Fitting a helical minibinder to a bacterial cysteine methyltransferase

A surface that mixes oily and charged groups asks two things of a binder. Aromatic rings offer a reward for being covered, while arginines and amides need new partners for any water they give up. This site on a bacterial cysteine methyltransferase has both kinds of chemistry, with tryptophan, tyrosine and phenylalanine set among polar residues on helices and loops.

The target sequence: MKEPNERYRNFFHDVYEVVRLIPPGRVSTYGAIAGYLGSRQGARTVGWAMQAAHALSGPEYVPCHRVINRLGVLTGKQFFGSPTAMQEALEAEGVPIIDDQVQDFAQRFWDPSTELQA

The starting binder, a helical protein of 92 residues: NYYSYYYSYYLYKKFLELLIELGELLEQVMNEEELEEVDELVDSSDFWEELEQQLKQKKQNGKKITKKKKKKLKKAIETVKEIKEVRKEMQQ

Folding the sequences together gives this model.
């Protein structure tokens, strides 16, 4: 029978829940989130979820600015309202950005696989 | 704006359903190595253009492609094009 679209829909929901848990001043990556969720869909579907999440607001808000690529680069900045909006959001949380790169990335990195273990 | 809010939510839901459909189609027409290449594109500003080109190339290759798989590739390409149009409208 057909359950494949339910798998993807559940995955998008799970991605949103994980991203909402990233604290201000911390960042995570597409790959780390995909790995935590045990996803065969990979980093691409986390990236897709972030593109869709920009339409969410209020109680459904997803802090998309806290998700970056594995090198600490703000590759997602093109989906924000201006070329500097992603950087400005991170800087407002005390995350220093130089040349689209998160500074002190190792200290800022929030890996849900380690951060969400009880 | 009341109409603006509802139209934005409509676009979001349409975008989400297109992404779900595309994910299913890619799993049906690509192997794990090809999907890993798609994962590498997630950082790219031209992701949707590059994905569309890869699907078109795969459809046009002279290798053994079943009629069923060719139809799925055609649908995947159409889905990517529709995603690009919806994204463009969402950025208004």
């Amino acid at each position: 029978m057909k359950e494949p679209n339910e798998r993807y829909r559940n995955f998008f929901h799970d991605v949103y829940e994980v991203v909402r848990l990233i604290p201000p001043g911390r960042v995570s990556t597409y790959g780390a989130i995909a790995g935590y969720l045990g996803s065969r869909q990979g980093a691409r579907t986390v990236g897709w979820a972030m593109q869709a999440a920009h339409a969410l607001s209020g109680p459904e808000y997803v802090p998309c600015h806290r998700v970056i690529n594995r090198l600490g680069v703000l590759t997602g900045k093109q989906f924000f309202g201006s070329p500097t909006a992603m950087q400005e959001a991170l800087e407002a949380e005390g995350v220093p950005i130089i040349d689209d790169q998160v500074q002190d990335f190792a200290q800022r990195f929030w890996d849900p696989s380690t951060e969400l273990q009880a | 704006n009341y109409y603006s809010y509802y139209y934005s939510y409509y676009l979001y839901k349409k975008f989400l359903e297109l992404l779900i459909e595309l994910g299913e189609l890619l799993e049906q027409v690509m192997n794990e190595e090809e999907l890993e290449e798609v994962d590498e594109l997630v950082d790219s500003s031209d992701f949707w253009e590059e994905l569309e080109q890869q699907l078109k190339q795969k459809k046009q290759n002279g290798k053994k492609i079943t009629k069923k798989k060719k139809k799925k590739l055609k649908k995947a390409i159409e889905t990517v094009k529709e995603i690009k149009e919806v994204r463009k409208e969402m950025q208004q």

Nothing here is measured: all structures and effects on binding are computed predictions.

In the starting model, the binder's first helix lies across target Tyr8, Phe12, Trp48 and Ala52. Its second helix gathers around target Arg44, its third meets Trp48 and Gln51, and its fourth reaches Phe79. Each mutant is built from the best design so far, called the baseline, and compared with it.

1. D39S shortens binder Asp39 in helix 2, which touches target Gly42 and holds Arg44 by both a salt bridge and a hydrogen bond to its backbone. Set against the baseline, the mutant's predicted affinity comes out behind, so Asp39 stays. No reliable bound structure emerges, but serine has neither the charge nor the reach of aspartate, and the grip on Arg44 plausibly suffers.

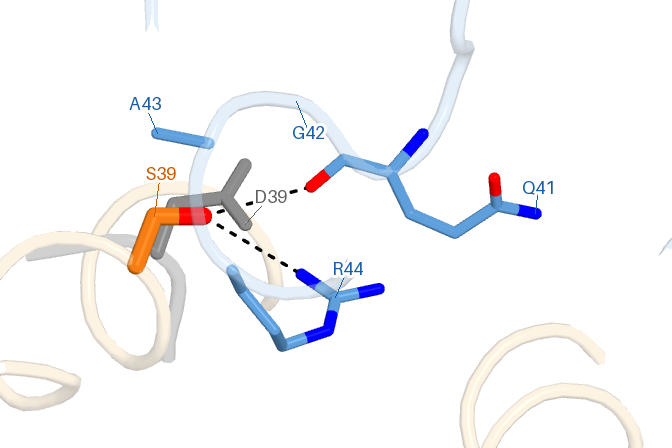
D39S beside target Gly42, Ala43 and Arg44, with the old side chain in gray, the new one in orange and target residues in blue. Dashes in these pictures mark polar contacts in a single prediction; only those that persist from model to model count as bonds in the text.

2. Y12H/S45P changes binder Tyr12, which rests against target Ala52, Ala55 and Leu56, and loop residue Ser45, which grazes target Gln78. The pair is predicted to leave binding about as it is, and is not kept. His12 retains those neighbors and adds a hydrogen bond to target Tyr16, Pro45 settles against Gln78, and binder Val42 picks up target Gly47. These extra contacts bring no evident benefit.

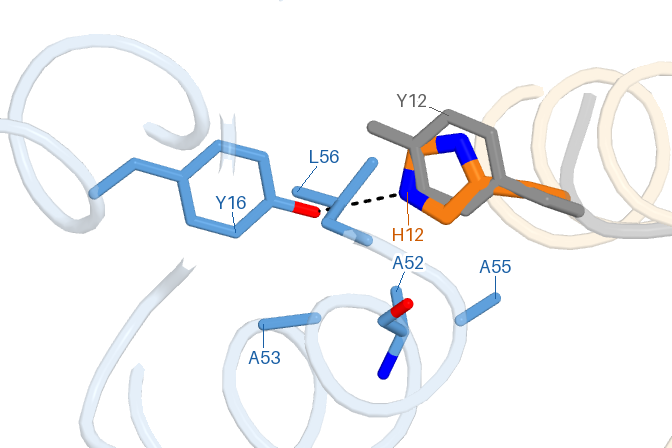
Y12H among target Tyr16, Ala52, Ala55 and Leu56.

3. L19I/E27I alters two residues of binder helix 1. Leu19 lies on target Phe12 and Trp48, while Glu27 forms a salt bridge with target Arg7 and a hydrogen bond with Tyr8. Predicted affinity sinks far below the baseline, and the mutant is dropped. Its placement on the target is uncertain. Isoleucine cannot supply glutamate's polar bonds, and its branch near the backbone may fit poorly at position 19, so either change could be responsible.

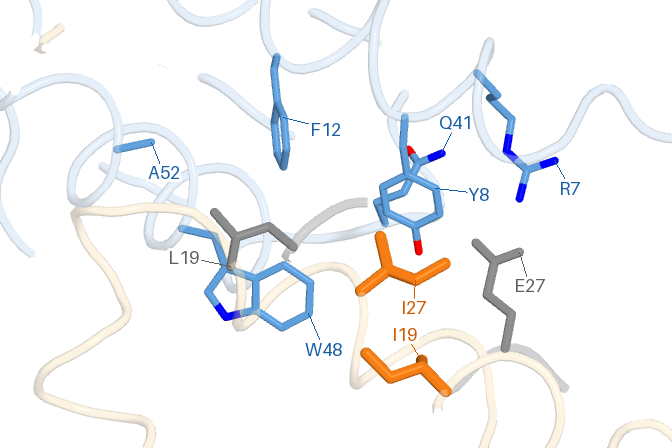
L19I/E27I overlaid on the baseline pose, near target Arg7, Tyr8, Phe12 and Trp48.

4. I20V/E24R trims binder Ile20, which nestles among target Asn5, Tyr8, Arg9 and Phe12, and reverses the charge of Glu24, which only brushes target Pro4, Asn5 and Tyr8. Should both substitutions be made, recognition is expected to continue essentially unaltered, so the baseline stands. Val20 no longer reaches Phe12, while Arg24 leans on Pro4. A small loss and a small gain may cancel, or neither may matter much.

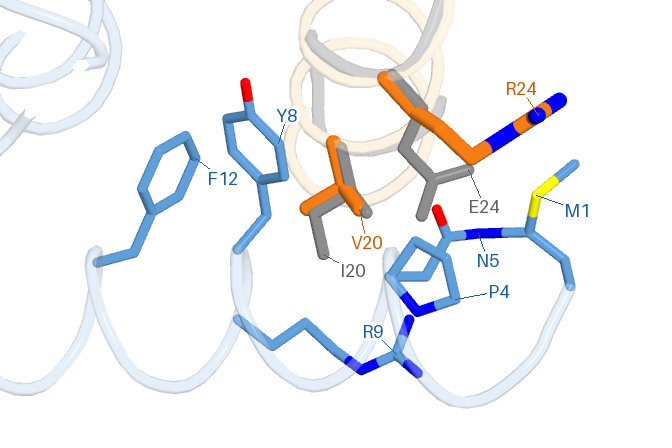
I20V/E24R with target Pro4, Asn5, Tyr8, Arg9 and Phe12.

5. E24I changes only binder Glu24, the acid at the fringe of target Pro4, Asn5 and Tyr8. It is predicted to leave the binder far better able to bind, and becomes the baseline. Ile24 fits against all three residues, although binder Arg87 loses a hydrogen bond to target Gln51. The likely reason for the gain is that proline and tyrosine rings offer a nonpolar surface, which a branched hydrocarbon can cover without the cost of stripping water from a charge.

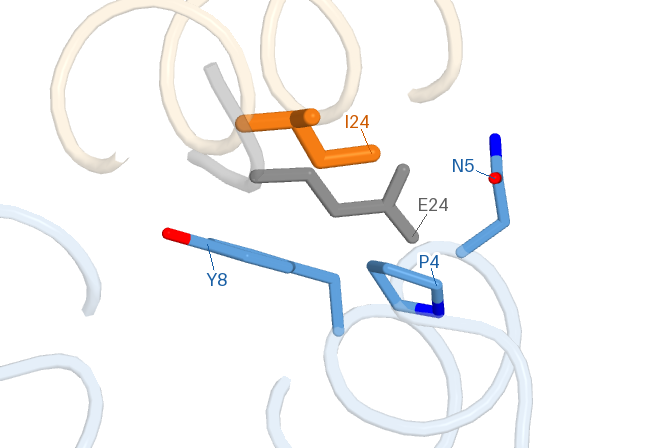
E24I next to target Pro4, Asn5 and Tyr8.

6. D39E adds a methylene to binder Asp39, which now hydrogen bonds to the backbone of target Ala43 and Arg44 and pairs with the Arg44 charge. The mutant's computed affinity comes out far behind, and aspartate is retained. There is no dependable model of the new contacts. Since the charge is unchanged, geometry is the probable issue: with serine shorter and glutamate longer, aspartate seems to have the length this stretch of backbone needs.

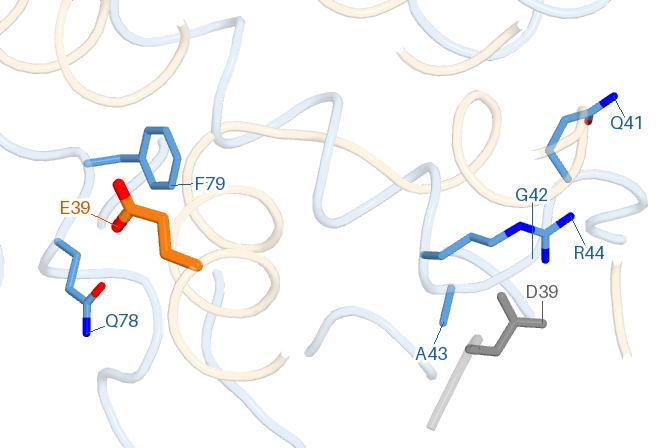
D39E superimposed on the baseline pose, by target Gly42, Ala43 and Arg44.

7. E27R/F47L replaces binder Glu27, the partner of target Arg7 and Tyr8, and Phe47 in helix 3, which contacts target Arg44 and Trp48. The predicted effect is to weaken binding greatly, so neither is kept. The complex cannot be modelled with confidence. Arg27 would bring positive charge near target arginines, and leucine would fill less space than the phenyl ring, but the two effects cannot be separated.

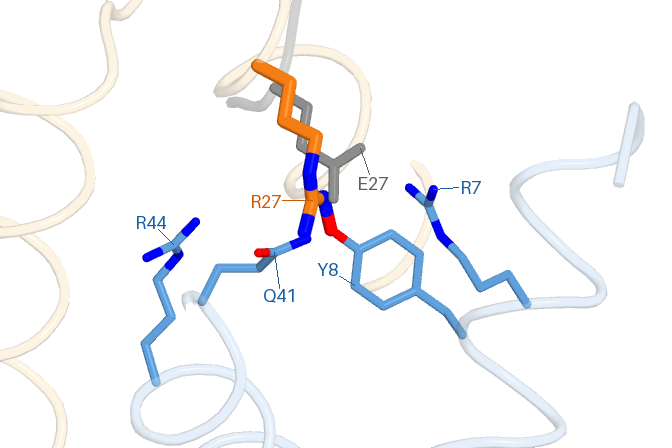
E27R with target Arg7, Tyr8, Gln41 and Arg44.

8. L26Y/E27Y puts tyrosines in place of binder Leu26, which sits on target Trp48, and Glu27, which bonds to target Arg7 and Tyr8. Modelled affinity falls far below the baseline, which is unchanged. No clear docking arrangement results. Adjacent bulky rings may crowd this part of the interface, and the acid at position 27 is again missing.

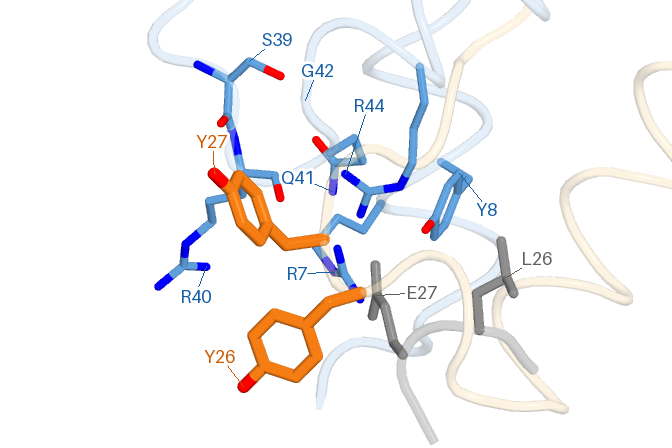
L26Y/E27Y laid over the baseline pose, near target Arg7, Tyr8, Gln41 and Arg44.

9. L22R gives a charge to binder position 22, where leucine rests against target Trp48. With this substitution, recognition is expected to deteriorate sharply, so Leu22 stays. The new contacts cannot be read reliably. Leu22 belongs to a nonpolar cluster around the target's indole ring, and although arginine can stack on tryptophan, taking its charge out of water here probably costs more than it returns.

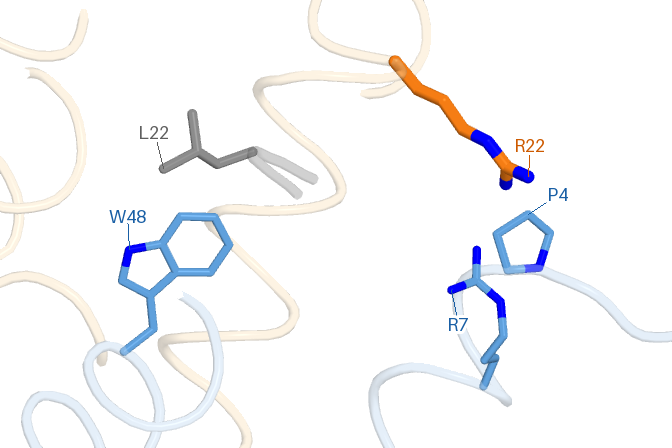
L22R placed on the baseline pose, with target Pro4, Arg7 and Trp48.

10. E27M/V38A exchanges binder Glu27, beside target Arg7 and Tyr8, for an uncharged chain of similar length, and shrinks Val38, which touches target Arg44. The mutant is predicted to be far less able to bind and is set aside. It yields no trustworthy pose. Loss of the glutamate's polar bonds, thinner cover over Arg44, or both could account for this.

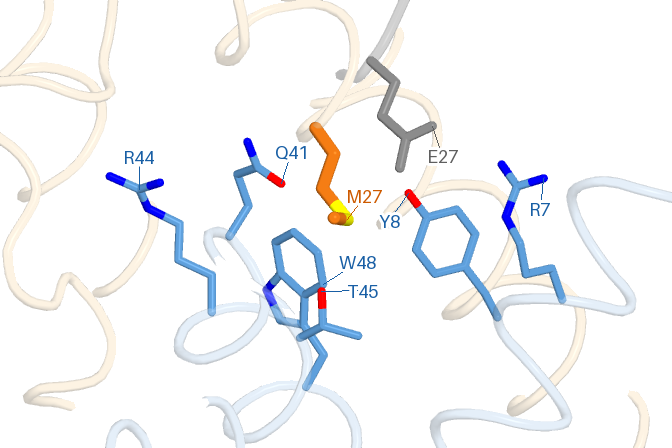
E27M amid target Arg7, Tyr8, Gln41, Arg44 and Trp48.

11. F15N/E27M combines the same replacement of binder Glu27 with a small amide in place of Phe15, which covers target Gln51 and Ala52. Its predicted affinity comes out far behind, and the baseline holds. Again the bound arrangement is unresolved. Every mutant so far that removes the acid at position 27 fares badly, which casts suspicion on that change, though each also carries a second substitution.

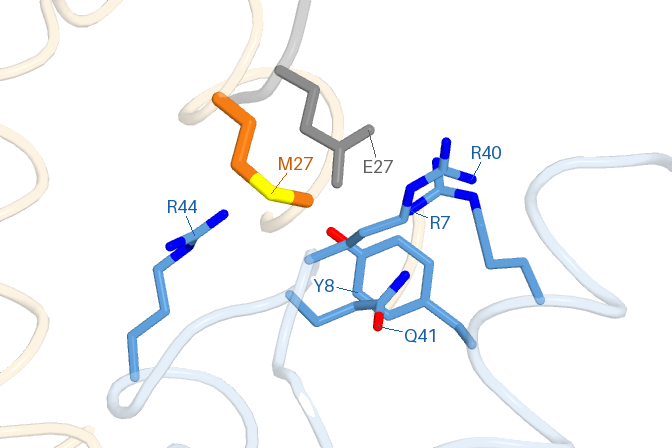
E27M overlaid on the baseline pose, beside target Arg7, Tyr8, Gln41 and Arg44.

12. F15A removes the ring of binder Phe15 from target Gln51 and Ala52. What this does to predicted binding is leave it about the same, and Phe15 remains in the baseline. Ala15 only skims Ala52, while binder Gln91 gains a hydrogen bond to the backbone of target Gln78. The ring appears dispensable, which points further toward E27M in the previous mutant, although asparagine could carry a penalty of its own.

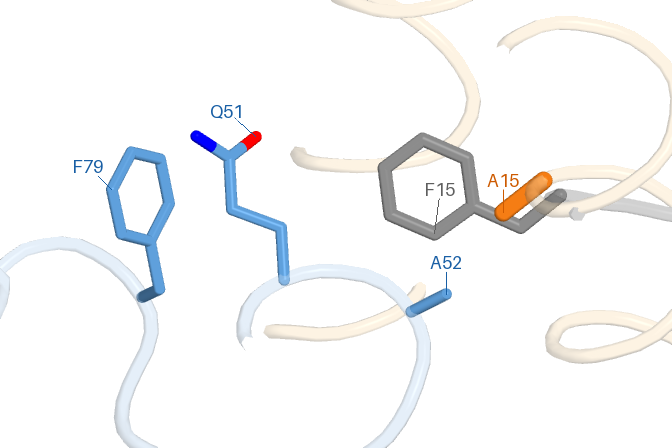
F15A facing target Gln51, Ala52 and Phe79.

13. Y12H/L19F changes binder Tyr12, now against target Tyr16, Ala52, Ala55 and Leu56, and enlarges Leu19, which in this baseline touches target Trp48. Predicted affinity rises above the baseline, and both substitutions are carried forward. His12 hydrogen bonds to Tyr16 and lets go of Ala55, while Phe19 spans target Phe12, Trp48, Gln51 and Ala52. Binder Phe15 loses target Gln51, and binder Glu17 loses its salt bridge to target Arg9. Fuller packing by Phe19 is an attractive explanation, since Y12H brings no gain alongside S45P, but neither change is tested alone.

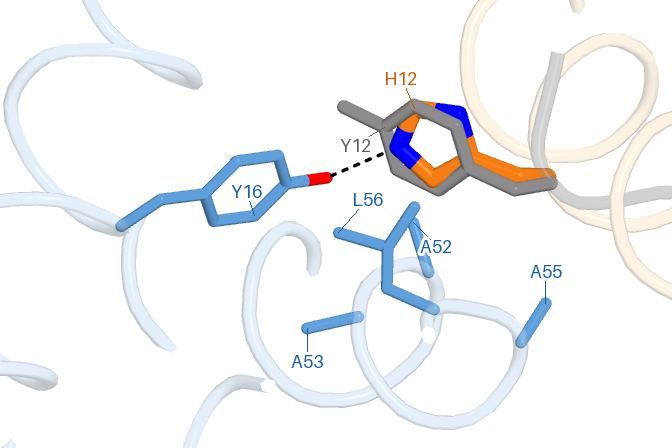
Y12H alongside target Tyr16, Ala52, Ala55 and Leu56.

14. I20E puts an acid where binder Ile20 meets target Asn5, Tyr8, Arg9 and Phe12. Should it be made, recognition is expected to deteriorate, so isoleucine stays. Glu20 forms a salt bridge with Arg9 and a hydrogen bond to its backbone, but gives up Asn5 and Phe12. Elsewhere, binder Met90 gains target Ala55 and binder Val42 loses target Tyr30. Val20 also loses Phe12 in a mutant that holds level, so the likelier cost is partly burying a charge beside aromatic rings.

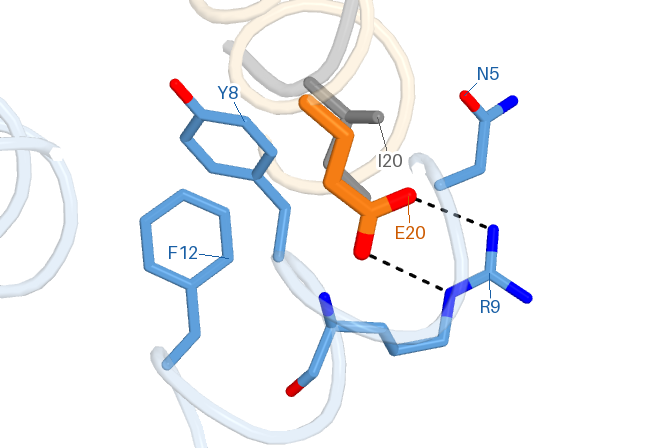
I20E among target Asn5, Tyr8, Arg9 and Phe12.

15. V42A/R87Y shrinks binder Val42, which contacts target Tyr30, Ala43 and Arg44, and replaces Arg87, which lies on target Phe79. The mutant is predicted to be about as able to bind as the baseline and is not adopted. Ala42 keeps only Ala43, Tyr87 touches Phe79 and hydrogen bonds to target Gln51, and binder Phe47 regains Arg44. Gains on helix 4 may offset losses on helix 2, or both positions may simply be tolerant.

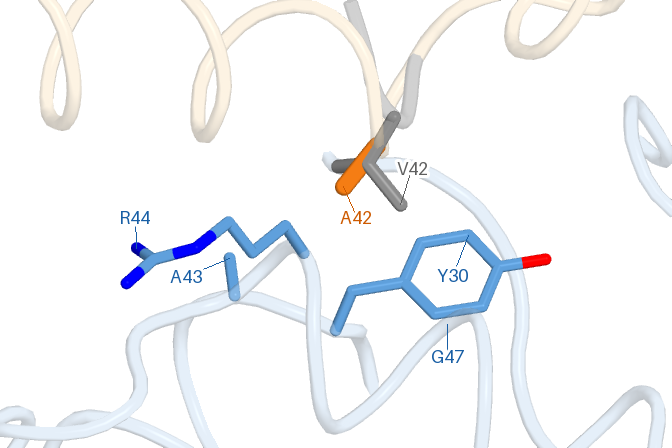
V42A near target Tyr30, Ala43, Arg44 and Gly47.

16. R87I/Q91L swaps two polar residues of binder helix 4: Arg87, on target Phe79, and Gln91, hydrogen bonded to the backbone of target Gln78. The mutant's computed affinity comes out ahead, making it the baseline. Ile87 and Leu91, a helical turn apart, both press against Phe79. Binder Met90 also reaches target His54, and binder Phe47 meets target Arg44. Together, the two hydrocarbons probably shelter the Phe79 ring well enough to outweigh the lost hydrogen bond.

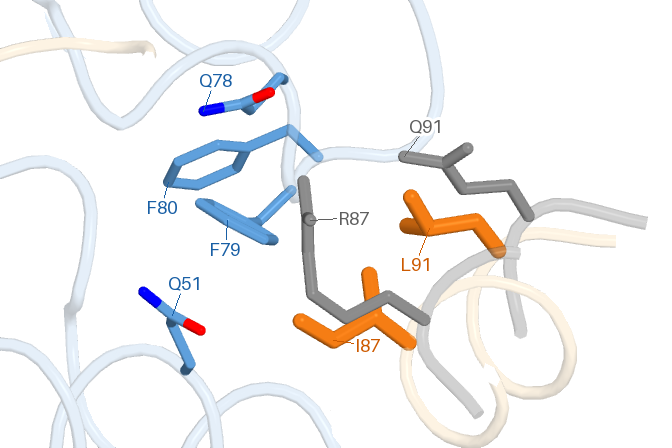
R87I/Q91L with target Gln51, Gln78, Phe79 and Phe80.

17. L16V/E27D shortens binder Leu16, on target Phe12, and Glu27, which at this stage lies against target Tyr8 and hydrogen bonds to it. The predicted effect is weaker binding, and the pair is discarded. Val16 still touches Phe12, while Asp27 hydrogen bonds to Tyr8 and target Gln41 and forms a salt bridge with target Arg44. Binder Glu40 gains a salt bridge to target Arg70, but binder Asp43 loses hydrogen bonds to target Asn69 and Arg70, and binder Val42 leaves target Tyr30. The contacts give no clear explanation, though a shift of helix 2 or valine's low helix preference could contribute.

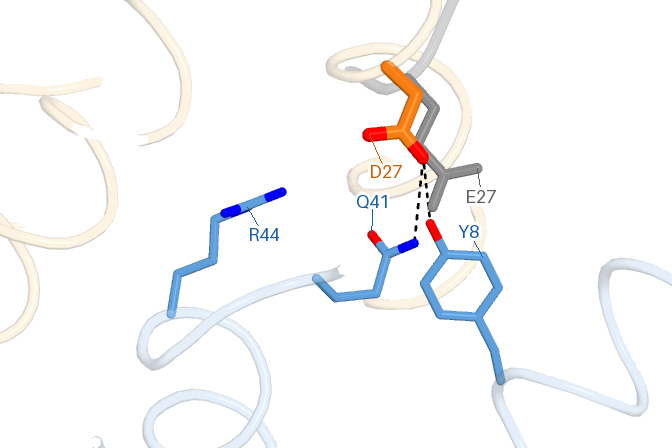
E27D beside target Tyr8, Gln41 and Arg44.

The best design overall is mutant 16, which carries Y12H/L19F/E24I/R87I/Q91L. It is predicted to bind far better than the starting design, and its interface is modelled with confidence.

Its sequence: NYYSYYYSYYLHKKFLELFIELGILLEQVMNEEELEEVDELVDSSDFWEELEQQLKQKKQNGKKITKKKKKKLKKAIETVKEIKEVIKEMLQ

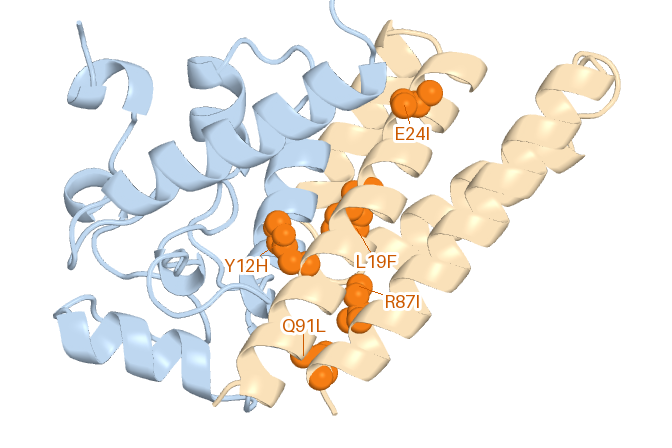
The final complex, with the target in pale blue, the binder in pale orange and the side chains that differ from the start as orange spheres.

The predictions favor nonpolar cover for this target's rings. The clearest case is isoleucine at binder position 24, against target Pro4 and Tyr8, with another aliphatic residue nearby at 20. Target Trp48 is surrounded by binder Phe19, Leu22, Leu26, Phe47 and the binder's own Trp48. Phe19 is favored together with His12, which bonds to target Tyr16, and Ile87 and Leu91 are favored as a pair over target Phe79. Binder position 15 can do without its ring, and position 42 may accept a smaller residue.

The favored polar contacts are specific. Binder position 39 calls for aspartate, which engages both the backbone and the charge of target Arg44. Glutamate is the safest choice at binder position 27, next to target Tyr8, although that evidence comes entirely from double substitutions. The predictions argue against resizing either acid, against arginine at 22 or glutamate at 20, and against assuming that a new salt bridge will repay the nonpolar packing it replaces.